Client: One tyrosine stands out on the target, a domain or whole SufBD protein from Oscillospiraceae: a large aromatic ring among small alanines on a mostly helical surface. I want to learn what a nanobody needs in order to engage that surface. Here are the two chains, each numbered sequentially from its first residue.
Target sequence: MRGRAMTPVTQPELARLLEGLRDRNAAEGYACLKQLLAESGRTAAVYPHWDALIALTEEESAYLRARGLLLLAANARWDTENRLDRDLERLLAHLTDKKPTVARQFLAALPQVAQARPDLAPRIRQALLCADTSAYPDSTRPLVEKDLRAALNALQTPAG
Starting nanobody: QVQLVESGGGSVQAGGSLRLSCVASGDIKVLYAMGWFRQAPGKEREGVAALDVRDGTTYYADSVKGRFTVSLDNAKNTVYLQMNSLKPEDTALYYCAASEFPFADYGDLDFALYWGQGTQVTVSA

Consultant: That tyrosine is the target's Y63, with A62 and A66 close by in sequence and the positively charged K99 on a loop. Every structure and binding effect we discuss is computed, not measured, so whether any of these designs binds in reality is unknown. The starting nanobody is the first incumbent, and a mutant replaces it only if it is predicted to do better.

Client: Start in the nanobody's CDR3 loop. Does combining D105T, A112R and L113F give the target a stronger partner than the incumbent?

Consultant: No, a weaker one is predicted, so the start stays. Neither version has a pose the model trusts, so contacts can't explain the result. One possible reason is charge: D105T removes a negative charge and A112R adds a positive one. The three substitutions arrive together, so none can be blamed alone.

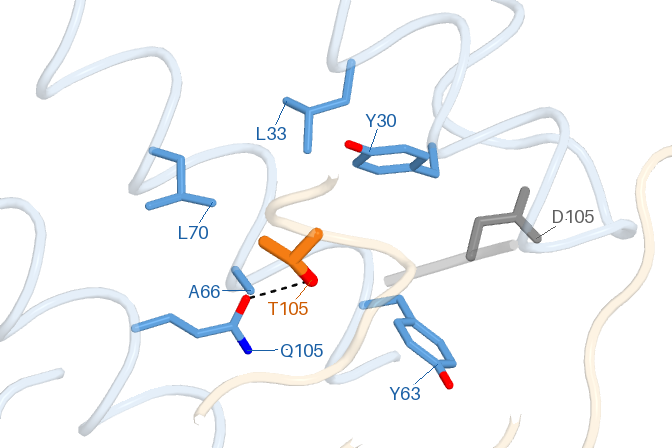
Close-up of D105T, with the old side chain in gray, the new one in orange and target residues including Y30, Y63 and Q105 in blue. Only one of the repeated predictions is pictured each time, with dashes for its possible hydrogen bonds; the discussion ignores those that don't recur across predictions.

Client: Pick the right word for the predicted binding of the mutant with Y32A in CDR1 plus F101L and F111Y in CDR3: stronger or weaker?

Consultant: Weaker, and the start remains the incumbent. Again there is no reliable pose before or after. Y32A and F101L each give up an aromatic ring, which may cost something, but the mixture hides which substitution matters.

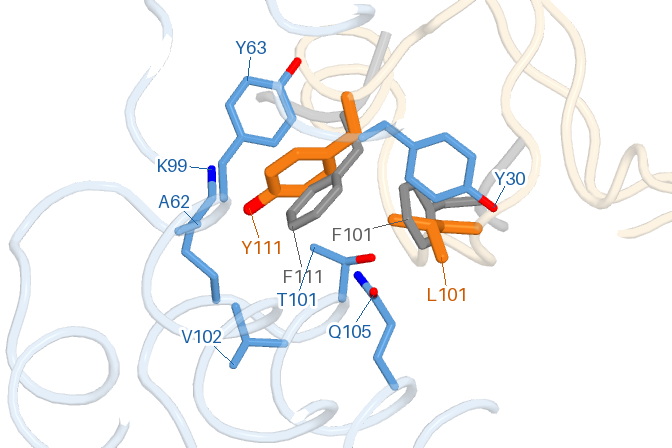
Close-up of F111Y and F101L, with target residues including Y30, Y63 and T101.

Client: Now a single substitution in CDR3, Y106Q. Would this mutant be preferred over the incumbent?

Consultant: Neither is preferred; the two are predicted to bind about equally, and the start is kept. The substitution trades an aromatic ring for a smaller, polar side chain. The near tie suggests that the ring at 106 contributes little, though no dependable contacts are available to confirm it.

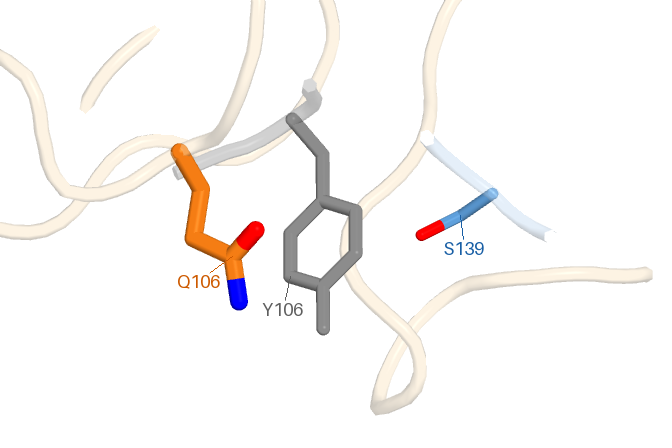
Close-up of Y106Q, with target residue S139.

Client: Does L113E, on its own, make a stronger partner for the target?

Consultant: No, the prediction is for a weaker one, and the start stays. Because this substitution is alone, the loss belongs to it. L113 is greasy and glutamate is negatively charged, so the likely problem is charge in a place that suits an uncharged side chain. The model can't place either version well enough to show the contacts.

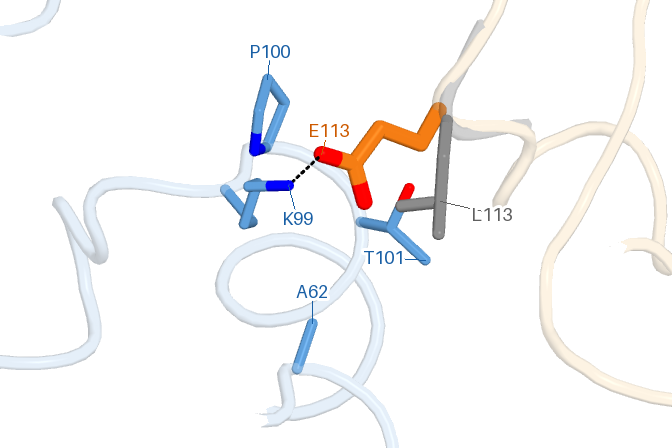
Close-up of L113E, with target residues A62, K99, P100 and T101.

Client: L109I and F111L together: stronger or weaker?

Consultant: Weaker, by prediction, so the incumbent is unchanged. L109I keeps a greasy side chain of similar size, while F111L gives up a ring. That lost ring may be the cost, but the pair isn't separated and the poses are too uncertain to help. F111Y keeps a ring and also sits in a losing mixture, so a ring alone may not be enough.

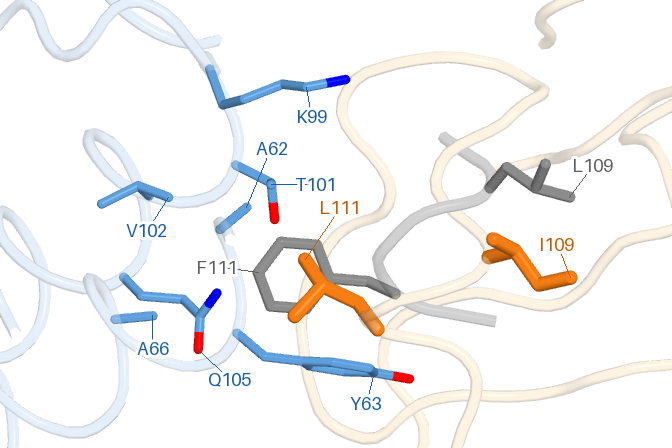
Close-up of F111L and L109I, with target residues including Y63, K99 and T101.

Client: Would the Y114F mutant be favored over the incumbent?

Consultant: No, and the incumbent isn't favored either: predicted binding is about equal, and the start is kept. Y114F removes only a hydroxyl group and leaves the ring. The likely reading is that this hydroxyl matters little, although neither pose is secure enough to show what it touches.

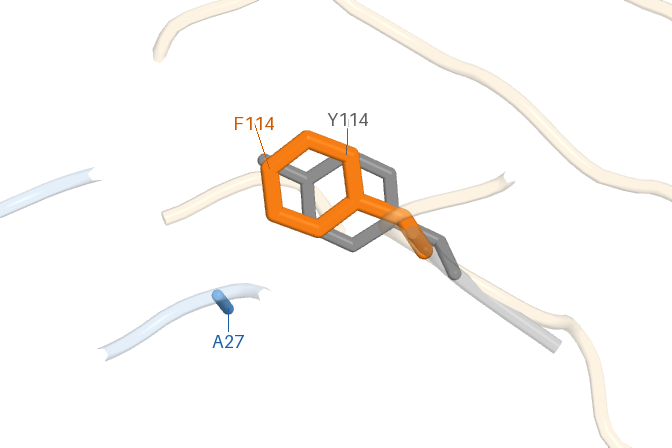
Close-up of Y114F, with target residue A27.

Client: Back to 113, this time with the opposite charge. Is L113K a stronger partner than the incumbent?

Consultant: No, it is predicted to be weaker, and the start stays. This is another single substitution, so the loss is its own. Negative E113 and positive K113 both do worse than leucine, which suggests that charge of either sign is unwelcome here. With no trusted pose, that inference rests on the outcomes alone.

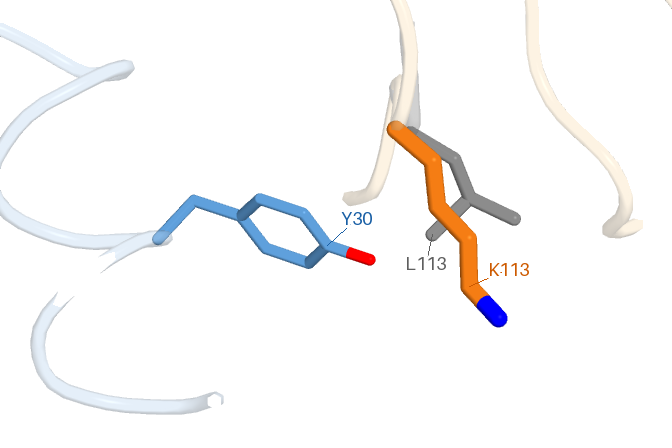
Close-up of L113K, with target residue Y30.

Client: D105N, D110S and L113I in one mutant: stronger or weaker?

Consultant: Weaker, the predictions say, and the incumbent holds. Two negative charges disappear, at 105 and 110, which may hurt against a target surface carrying lysine. L113I stays greasy, but its share of the loss can't be separated out, and the contacts are unresolved on both sides.

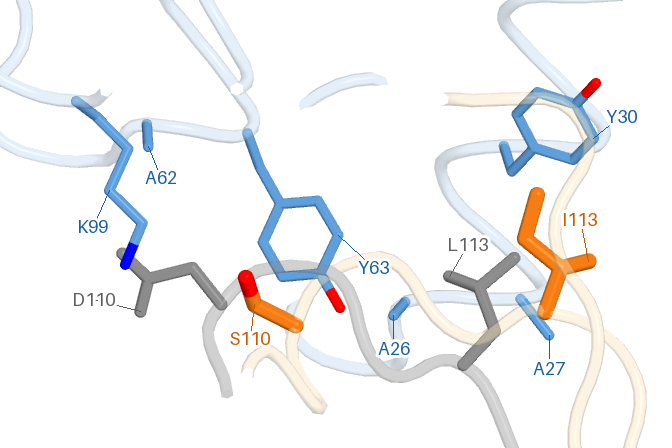
Close-up of D110S and L113I, with target residues including A27, Y30, Y63 and K99.

Client: Would a mutant with E100F, F111Y and A112D be chosen over the incumbent?

Consultant: No, the incumbent is predicted to bind better. E100F removes a negative charge and A112D introduces one elsewhere, so misplaced charge is a plausible cause. It is no more than that, since three substitutions change at once and no pose is dependable.

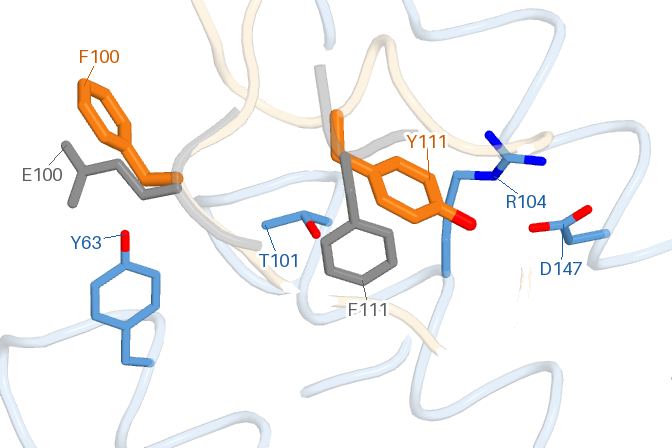
Close-up of F111Y and E100F, with target residues Y63, T101, R104 and D147.

Client: Next is F103Y alone, still in CDR3. Does it give the target a stronger partner?

Consultant: Yes, a stronger one is predicted, and F103Y becomes the incumbent. The start has no reliable pose to compare, but in the mutant Y103's backbone hydrogen-bonds to the target's R104. That bond doesn't come from the new hydroxyl. Tyrosine's extra polarity may suit this spot, but the contacts don't show how.

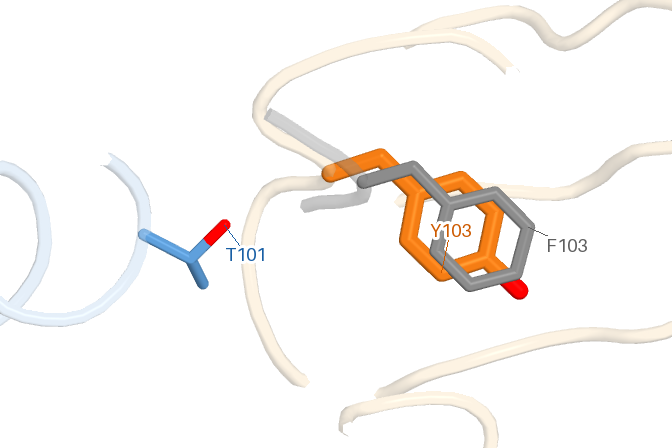
Close-up of F103Y, with target residue T101.

Client: On top of F103Y, take S99T with F101I. Stronger or weaker?

Consultant: Stronger, by a large predicted margin, so both are carried forward. F101 packs against the target's Y30 and Q105; I101 keeps those contacts and adds Y63. Elsewhere, Y103 now packs on Q105, while L113 and Y114 pack on A27. Residue 99 has no lasting target contact before or after. The compact, greasy isoleucine may suit this patch, but the pair arrives together, so the credit stays shared.

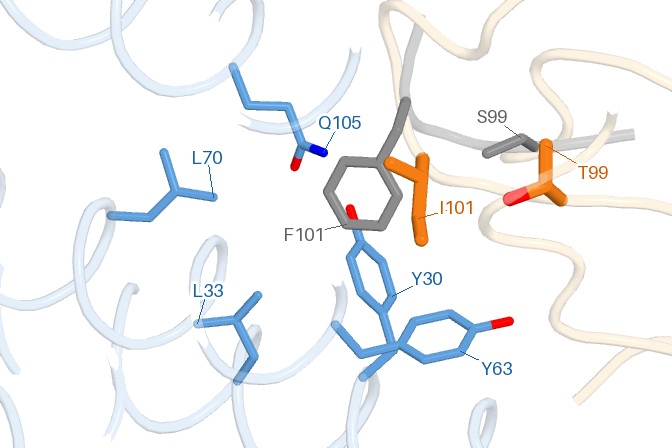
Close-up of F101I and S99T, with target residues including Y30, Y63 and Q105.

Client: Against that incumbent, would P102H with F111L be preferred?

Consultant: No, the incumbent is predicted to bind far better. In it, P102 only grazes Y30, T101 and Q105, whereas F111 packs on A62, Y63 and T101. The mutant has no trustworthy pose. Losing F111's ring is a reasonable suspect, but P102H can't be cleared.

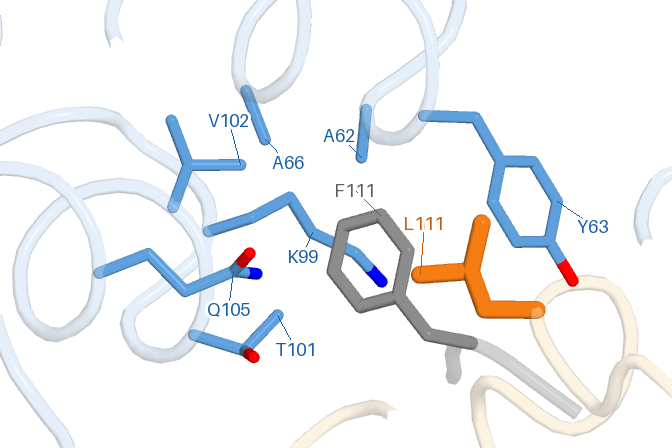
Close-up of F111L, with target residues including A62, Y63 and T101.

Client: Does a mutant with I101P, L109P and A112I engage the target more strongly?

Consultant: No, more weakly by prediction, and the incumbent stays. I101 packs on Y30, Y63 and Q105; P101 keeps only Y30, perhaps because proline offers less greasy bulk. F111 gains A66, residue 109 makes no stable contact in either version, and residue 112 keeps its backbone hydrogen bond to Y63. The smaller contact at 101 fits the loss without proving its cause.

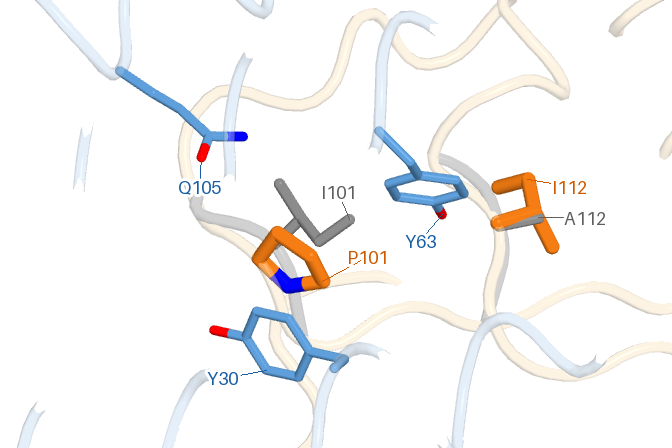
Close-up of I101P and A112I, with target residues Y30, Y63 and Q105.

Client: D105S with L113G: stronger or weaker?

Consultant: Weaker, by a large predicted margin, so nothing is carried forward. L113 packs on A26, A27 and Y30, and G113, with no side chain to pack, holds none of them. D105's light touches on P100, T101 and T140 also go. The whole pose shifts: I101 loses Y63, D110 loses its salt bridge with K99, and A112 loses its backbone bond to Y63. Glycine's missing bulk is a likely contributor, but D105S changes alongside it.

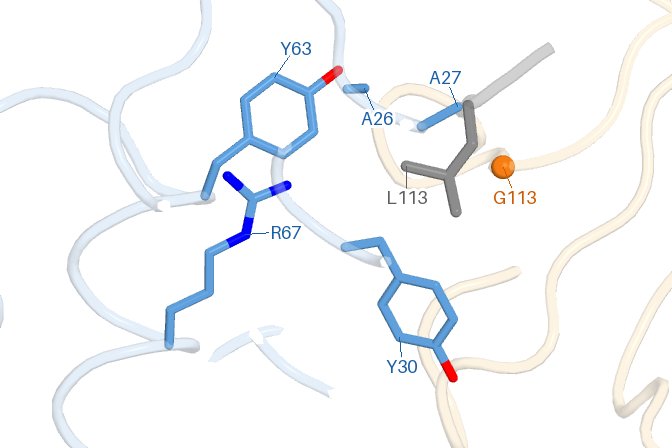
Close-up of L113G, with target residues including A26, A27, Y30 and Y63.

Client: Would I101Y, D105W and F111Y together be preferred over the incumbent?

Consultant: No, the incumbent is predicted to be far better. It has I101 on Y30, Y63 and Q105, F111 on A62, Y63 and T101, and D105 lightly touching the 100-101 stretch and T140. The mutant has no credible pose to set against this. Adding hydroxyls at two greasy contact positions may be costly, but D105W also swaps a charge for a large ring, so the blame is shared.

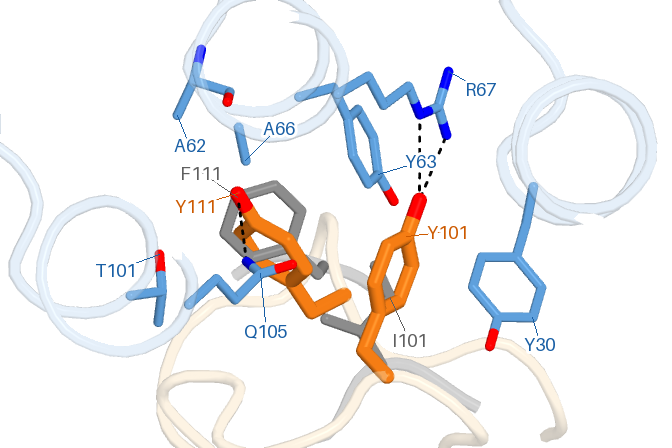
Close-up of F111Y and I101Y, with target residues including Y30, Y63, T101 and Q105.

Client: And A104V, L109P and A112W, all in CDR3. Do they make a stronger partner than the incumbent?

Consultant: Yes, a stronger one is predicted, and all three are carried forward. The contacts hardly explain it. V104 grazes T101 just as A104 does, P109 gains a slight touch on Y63, and W112 keeps the backbone bond to Y63 that A112 already makes. I101 even loses Q105. The added greasy bulk may help, but no single substitution can claim the gain.

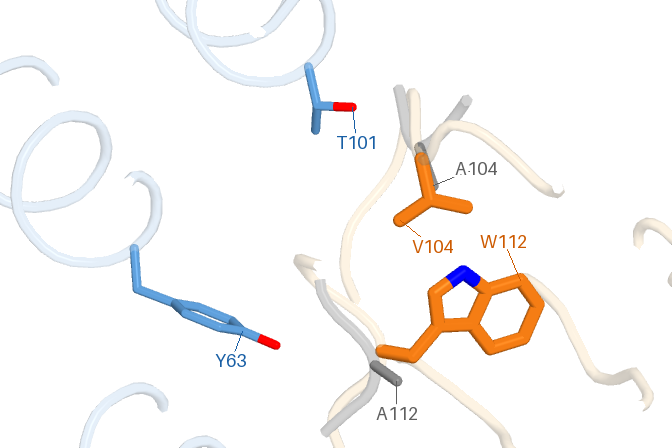
Close-up of A112W and A104V, with target residues Y63 and T101.

Client: So which design stands as the overall best, and how is it predicted to hold the target?

Consultant: This last incumbent, which carries S99T, F101I, F103Y, A104V, L109P and A112W. It is predicted to bind far better than the start, with a confident modelled pose.
Best design: QVQLVESGGGSVQAGGSLRLSCVASGDIKVLYAMGWFRQAPGKEREGVAALDVRDGTTYYADSVKGRFTVSLDNAKNTVYLQMNSLKPEDTALYYCAATEIPYVDYGDPDFWLYWGQGTQVTVSA

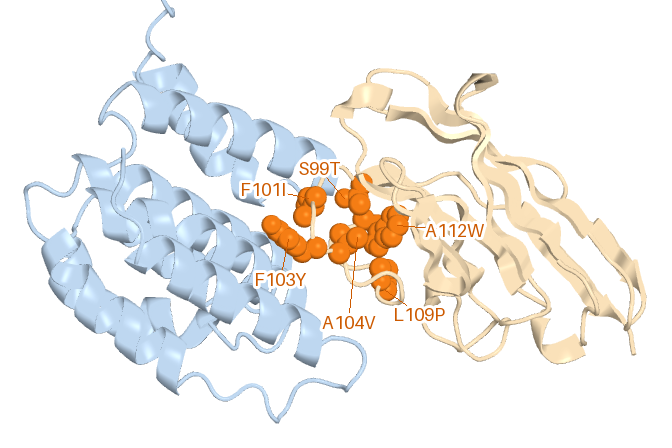
The whole final complex, with the target in pale blue, the binder in pale orange and the side chains that differ from the start as orange spheres.

Client: What does this target want from a binder?

Consultant: The predictions favor a greasy CDR3 core flanked by acidic residues. F111 is central, packing on A62, Y63, A66, T101 and V102. Leucine and tyrosine there appear only in losing mutants, though always with other substitutions. L113 packs on A26, A27 and Y30 and has the clearest evidence: glutamate and lysine each lose alone, while phenylalanine, isoleucine and glycine lose in mixtures. At 101, isoleucine packs on Y30 and is the favored choice so far; leucine, proline and tyrosine all sit in losing mixtures.

Client: And the polar positions?

Consultant: Keep the acids. In the final model E100 pairs with the target's K34, and D108 and D110 both pair with K99. Replacing E100 or D110 occurs only in losing mixtures, and D108 is never tested. D105 offers a backbone bond to T101, and all four of its replacements lose, again in company. Y103 is the one gain isolated to a single substitution; it packs on R104, Q105 and A108.

Client: Where is there freedom, and what should I avoid?

Consultant: Y106Q and Y114F change little, so those positions look tolerant of those substitutions. At 112, tryptophan belongs to a winning mixture, while arginine, aspartate and isoleucine belong to losing ones. L109P appears once on each side, so its effect depends on its company or is small. Above all, the predictions disfavor putting charge at 113, and they advise caution about trimming the greasy contacts at 101 and 111 or removing the acids that face the target's lysines.